# Design review: a minibinder against ErmCX

The target was the 23S rRNA N-6-methyltransferase ErmCX from Nocardioides simplex.

Target sequence: MGAGDGALAAPLLATGATVIAVELHARRAALLRDRYGERGLRVVRCDLRELRLPARPFRVVANPPYAATTALVRLLLGSDRLVRADLVLQGGAARRLVERPPPARHVRRYRLEVVGPLPRSAFRVPPKVDSVRLRIERG

Starting binder sequence: NDGDDEEEDERYRRLMEAAIIEAGRVALEARARGEDPAEAMFRVLAKLPQRPDMGVMVILPED

Backbone model:
Amino acid sequence: MGAGDGALAAPLLATGATVIAVELHARRAALLRDRYGERGLRVVRCDLRELRLPARPFRVVANPPYAATTALVRLLLGSDRLVRADLVLQGGAARRLVERPPPARHVRRYRLEVVGPLPRSAFRVPPKVDSVRLRIERG
Amino acid sequence: NDGDDEEEDERYRRLMEAAIIEAGRVALEARARGEDPAEAMFRVLAKLPQRPDMGVMVILPED
Repeated sequence: MGAGDGALAAPLLATGATVIAVELHARRAALLRDRYGERGLRVVRCDLRELRLPARPFRVVANPPYAATTALVRLLLGSDRLVRADLVLQGGAARRLVERPPPARHVRRYRLEVVGPLPRSAFRVPPKVDSVRLRIERG
Repeated sequence: NDGDDEEEDERYRRLMEAAIIEAGRVALEARARGEDPAEAMFRVLAKLPQRPDMGVMVILPED
């Protein structure tokens, strides 16, 4: 897994935004703290079963492991405070979630949409399956 | 070969660091124009040879 380099969190931290990085892997969480903690990054190591989403409005940017994708989407759709999520997923998984979102407490408040592919030409060794961005947004 | 792997890892790390800095710059400029910093960030990160930060979730509480 490519966690610990801060490619998602660090650019957003640089804008002055409040940024919380949730890293599922303990070693990678420690690396993020070492690298960005003094720049204000808050790092939480936790799995989805323990994760508490903010009580105030929030956005999410994530590149989840494939096995955690449905659980993450269900968690997000269970919140009435999510403004927008942008998730990097395999195209097939994203299409299935748009077609049949998992049941969740607030699913009717959101639209799910595939927002453009990540181009395969951006990779030195192209992946076998295109990655896309799934957007979950308050309707 | 261990040495070749280390050179490739170092090259990737330098590329990633440069991309993170550039993504931060464009995100900051986008915010200053009232545009979405995350969109600007993704345009830079889409150019990387590998997907960054597999397994990371970033939460951005709104002010």

Nothing was measured experimentally; all structures and binding outcomes were computational predictions.

## The strand and the helical face

The I59->D mutant's predicted grip on the target was looser than the starting design's. On the binder's strand, I59 had made a backbone hydrogen bond with target I20 and rested against target V22, P54 and F58. The mutant could not be placed reliably, plausibly because a carboxylate is costly to bury among nonpolar side chains.

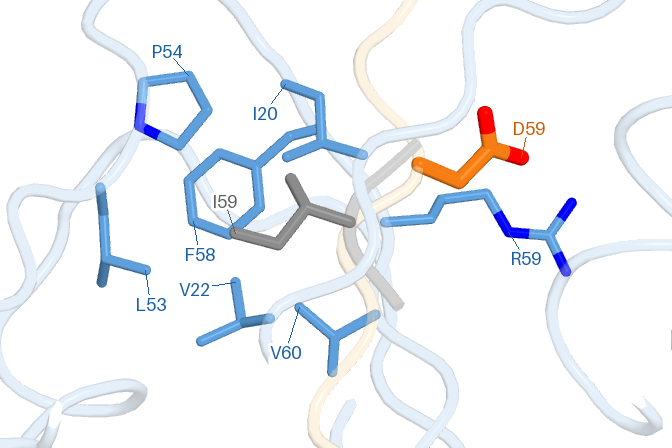
I59->D overlaid on the earlier pose near target V22, P54 and F58, with the old side chain gray, the new one orange and target residues blue. In every panel, a dashed line is a polar contact in that particular model; the text counts only contacts that most of the models share.

G24->P/F42->L/M54->I tended to improve predicted binding and became the running best. In the first helix, P24 met target L12, where glycine had only grazed the surface. In the second, L42 kept target V61, D86 and R133 but lost V88, while strand position 54 remained in light contact. The pose shifted, and binder L45 and L48 gained backbone hydrogen bonds to target N63. No single swap could be credited.

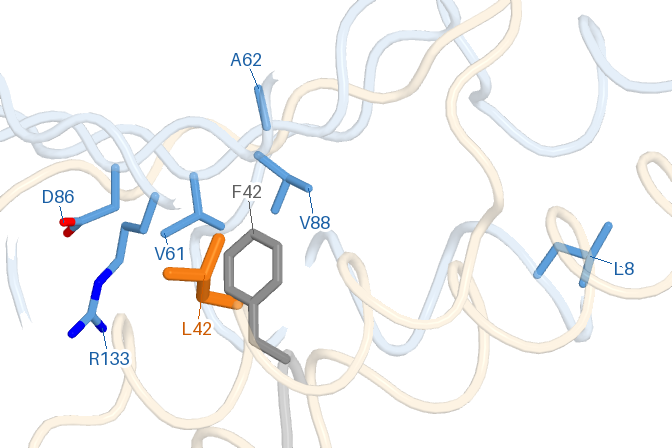
F42->L beside target V61, D86, V88 and R133.

Versus the running best, L42->K/L60->E was predicted to be a far weaker binder. Binder L42 had lain against target V61, D86 and R133, and L60 had paired its backbone with target R59. No dependable pose emerged. Although each new charge had an opposite charge nearby, this apparently did not repay the loss of the two leucines.

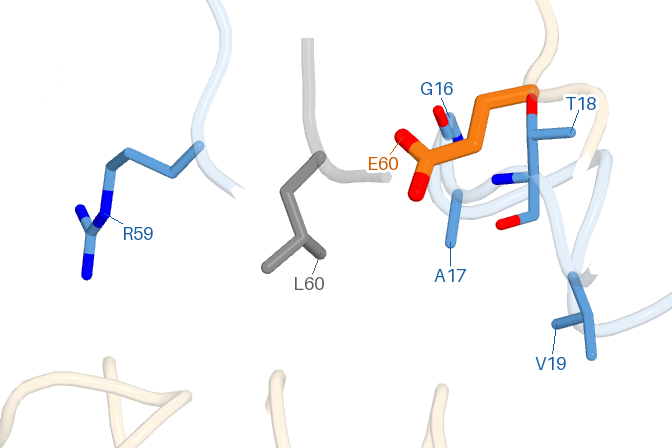
L60->E overlaid on the earlier pose near target A17, V19 and R59.

## The loop before the strand and the neighbouring helices

The Q50->L mutant's modelled grip was much looser. In the binder's loop, Q50 had hydrogen-bonded to the backbone of target P64 and Q90 while touching target Y66 and L89. Leucine is similar in size but lacks the amide, and the absence of a reliable pose suggested that those polar bonds mattered.

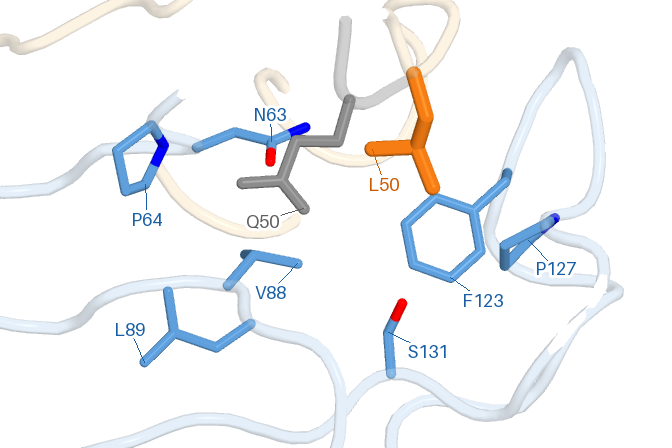
Q50->L among target P64, V88, L89 and S131.

A38->V, in the second helix, tended to worsen predicted binding sharply. Alanine had only brushed target R59 and V61. Valine pressed against R59, the pose moved, and binder L45 and L48 lost their bonds to target N63. The branched side chain may have kept the helix from seating closely.

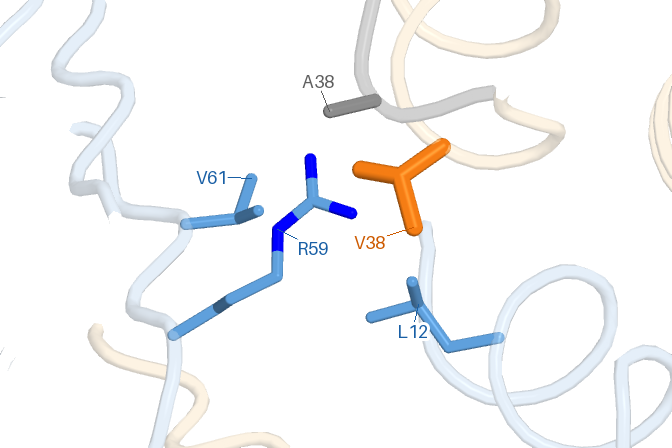
A38->V beside target L12, R59 and V61.

Against the running best, I21->E/Q50->I was computed to be much the weaker binder. Position 21, in the first helix, had no persistent target contact before or after. I50 kept none of the glutamine's contacts, and the shifted pose lacked the bonds from binder L45 and L48 to target N63. This fitted a need for the amide at 50, though E21 could have contributed.

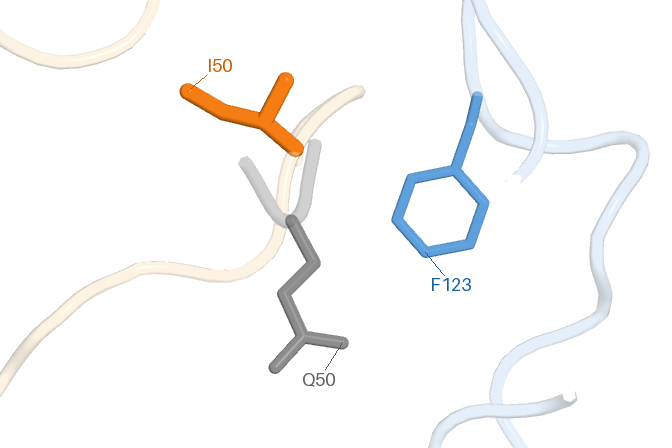
Q50->I near target F123, with the old binder overlaid on the new pose.

The R51->W mutant's predicted hold was looser than before. Binder R51 had made a backbone hydrogen bond with target Y66, whereas tryptophan lay against target V88 and L118. The bonds from binder L48 to target N63 and from binder P52 to target A67 also disappeared. The new hydrophobic contact seemed to come at the expense of the loop's backbone attachments.

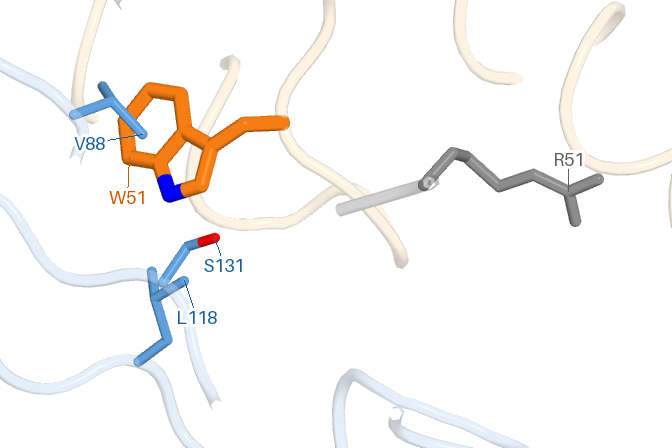
R51->W near target V88, L118 and S131, with the old binder overlaid on the new pose.

## The strand's ends and the second helix

L42->Q/L60->E/E62->W tended to weaken computed binding greatly. Binder L60 and E62 had paired with the backbone of target R59 and P57, and E62 had also formed a salt bridge with R59. In the altered pose, Q42 and E60 made only glancing contacts, and W62 lay by target H25 and R28. The strand's end had left its site, though the responsible swap was not isolated.

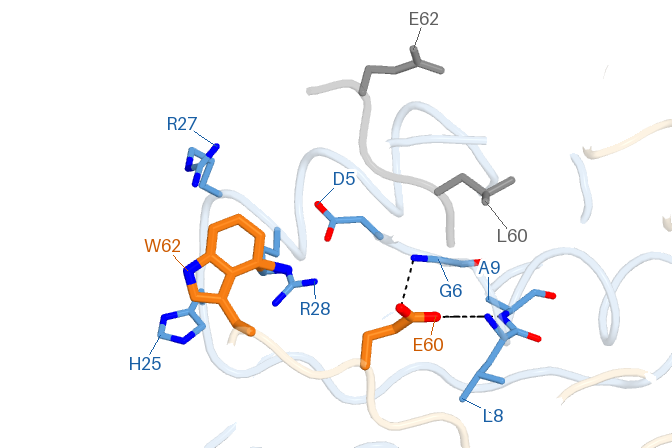
E62->W and L60->E near target L8, H25 and R28, with the old binder overlaid on the new pose.

Versus the running best, G55->M was predicted to be about as good a binder, and it was not kept. Methionine preserved the strand's backbone bond with target V22 and added packing against target V22, P64, P65 and L72. However, binder Q50, R51 and P52 all lost contacts with target Y66, which may have cancelled the gains.

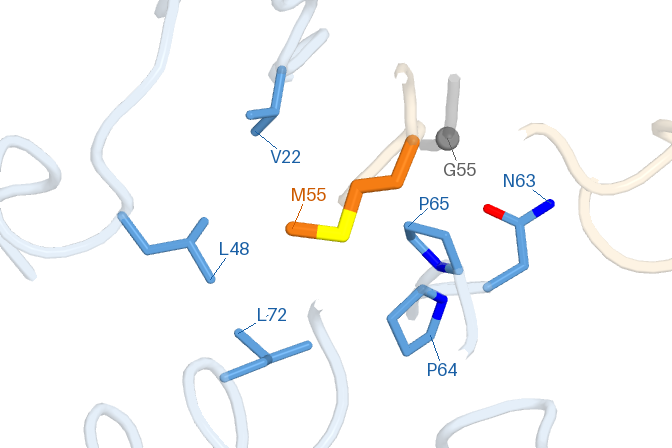
G55->M among target V22, P64, P65 and L72.

The A38->M mutant's computed grip was far looser. Methionine leaned on target R59 and V61, which alanine had scarcely reached, and the binder shifted. Binder L45 lost target A62, P52 lost its bond to target A67, and E62 lost its packing against target P57. As with valine, added bulk at 38 appeared to disturb contacts elsewhere.

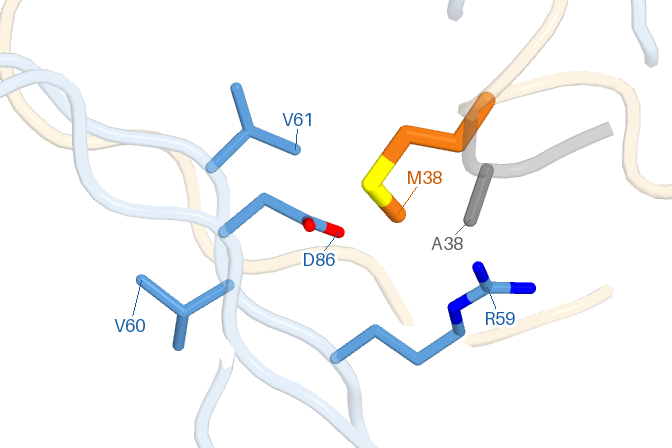
A38->M beside target R59, V61 and D86.

D36->N/A38->L/L45->E tended to worsen predicted binding severely and gave no trustworthy pose. Binder D36 had formed salt bridges with target R59 and R84, which neutral asparagine cannot reproduce. L38 again enlarged the small alanine, and E45 put a charge where leucine had covered target V61 and A62. Any of these could have contributed.

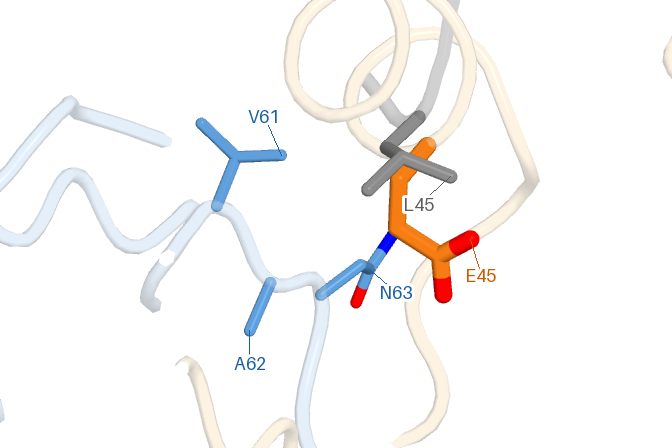
L45->E overlaid on the earlier pose beside target V61, A62 and N63.

## The loop around target N63 and Y66

Compared with the running best, P49->E was predicted to be the stronger binder and was carried forward. Both residues merely grazed target N63, so local contacts did not explain the gain. Elsewhere, binder D9 gained a salt bridge with target R28, L28 reached target A14, and M57 reached target L51, while Q50 left target Y66. Removing proline's backbone constraint may have let the binder settle differently.

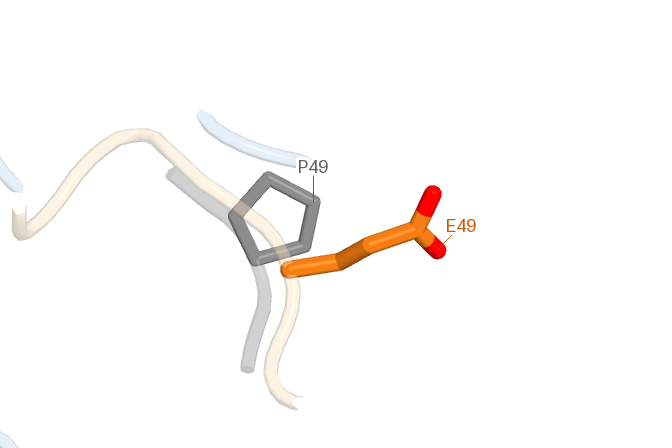
P49->E, with no target residue close enough to be drawn.

The E10->R/A27->S/L48->A mutant's expected grip was looser than that of the new running best. Binder E10 had lightly touched target R35, whereas R10 had no lasting contact, perhaps through charge repulsion. S27 still skimmed target T15, and A48 retained the backbone bond to target N63. Along the first helix, D9 switched from target R28 to R35 and E17 lost target Y36. The swaps' effects could not be separated.

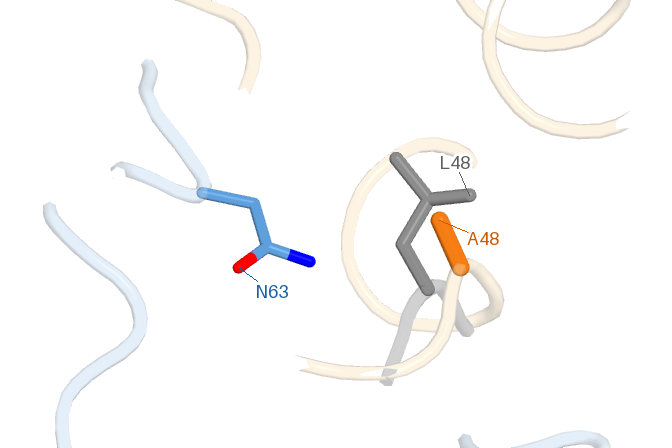
L48->A beside target N63.

Q50->P/V58->I tended to weaken modelled binding greatly, leaving no reliable pose. Binder Q50 had by then been hydrogen-bonding to target S131 and the backbone of V88, while binder V58 paired with target V61 and touched V19. Proline removed the amide and constrained the loop, consistent with the earlier losses at 50, but the larger I58 might also have crowded the strand.

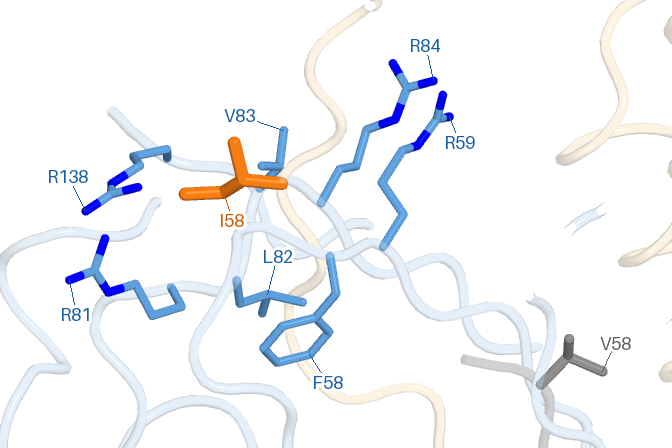
V58->I overlaid on the earlier pose, with target F58, R59, V83 and R84.

Versus the running best, R51->Y/P52->V/D53->Y was predicted to bind far more weakly. The original residues had made backbone bonds with target Y66, A67 and L24, respectively, and D53 had formed a salt bridge with target R28. Afterwards, the tyrosines rested on target R28 and L24, and V52 made little contact. Aromatic packing seemed a poor substitute for that polar network.

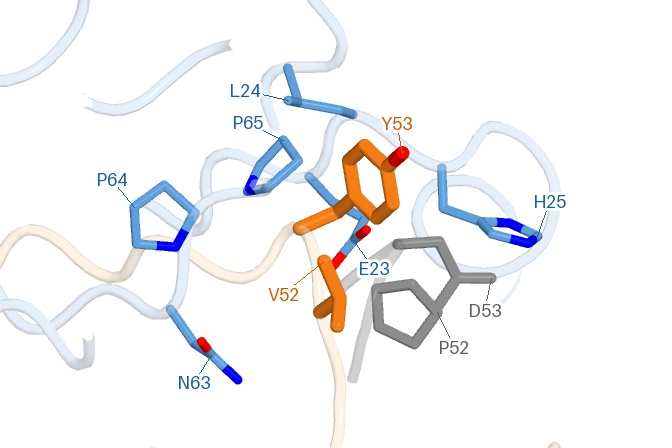
D53->Y and P52->V near target E23, L24 and P65, with the old binder overlaid on the new pose.

The L48->N mutant's predicted grip was much looser. Binder position 48 lost its backbone bond to target N63 and only brushed target F123, while Q50 lost its bond to target S131. Since both leucine and alanine had supported the N63 bond, asparagine may have favored a different loop shape.

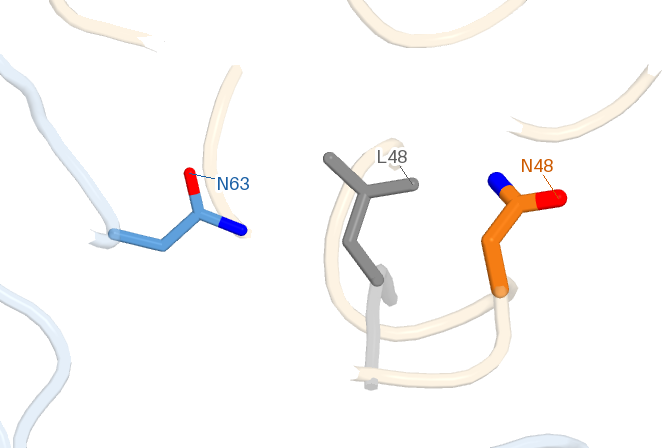
L48->N beside target N63.

## The faces of the two helices

P24->G/L42->F tended to improve predicted binding and became the running best, restoring two starting residues. Glycine gave up proline's packing against target P11, L12 and V19. Phenylalanine kept target V61, D86 and R133 and added L87, V88 and L118. Its ring plausibly filled this largely hydrophobic patch better, though removing a proline from a helix could also have helped.

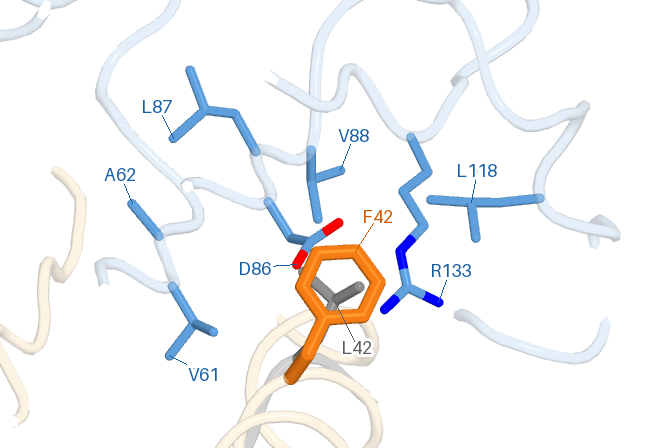
L42->F among target V61, D86, L87, V88, L118 and R133.

The E39->D/L45->Y/R51->I mutant's modelled grip was looser, and its pose was different. D39 kept a salt bridge with target R133 and added others with R84 and R135, but sat near the like-charged target D86. Y45 exchanged the backbone bond to target N63 for contacts with A7, and I51 exchanged target Y66 for P119 and R120. The new contacts apparently did not compensate for those lost.

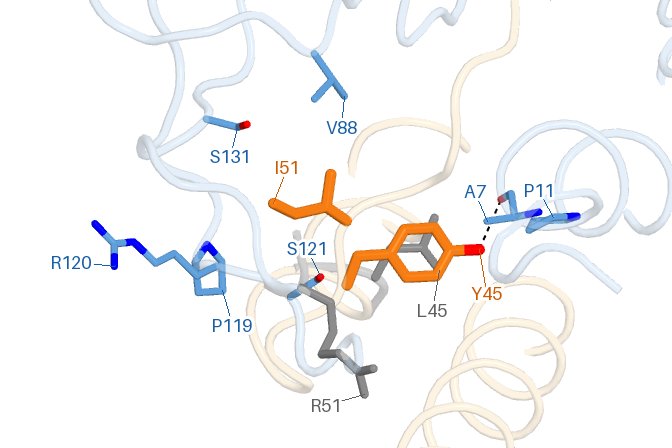
R51->I and L45->Y near target A7, P119 and R120, with the old binder overlaid on the new pose.

## The whole interface

The best design overall came from the P24->G/L42->F mutant and differed from the start only by P49->E/M54->I. It was predicted to bind far better than the starting design, with a confidently modelled interface.

Final binder sequence: NDGDDEEEDERYRRLMEAAIIEAGRVALEARARGEDPAEAMFRVLAKLEQRPDIGVMVILPED

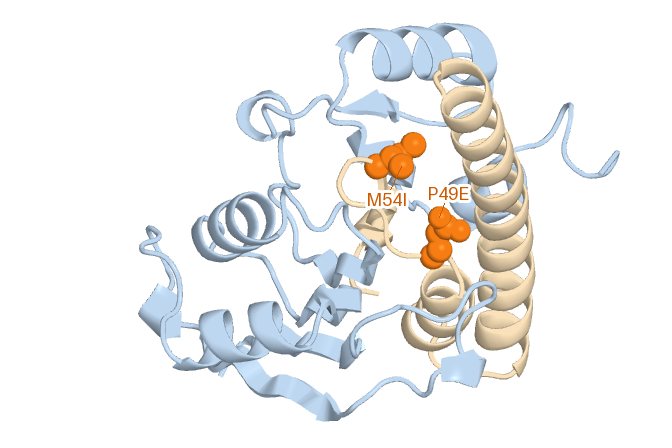
The final complex, with the target pale blue, the binder pale orange and side chains that differ from the start as orange spheres.

The predictions favored a binder strand whose backbone paired with target T18, I20 and V22 on one side and R59, V61 and N63 on the other. Hydrophobic binder residues M57, V58, I59 and L60 supplied its packing. In the preceding loop, they favored leucine at 48, glutamate over proline at 49, and a hydrogen-bonding glutamine at 50. Binder R51, P52 and D53 held backbone bonds to target Y66, A67 and L24.

On the helices, the favored arrangement had a small alanine at 38, leucine at 45, and phenylalanine at 42 together with glycine at 24. Acidic binder residues D9, E10, E17, D36 and E39 met target arginines, although none was tested alone.

The predictions argued against a negative charge at 59, charged residues at 42 and 60 together, extra bulk at 38, asparagine at 48 and nonpolar replacements at 50. They also gave no advantage to added side-chain packing that cost the loop its backbone bonds to target N63, Y66 or A67.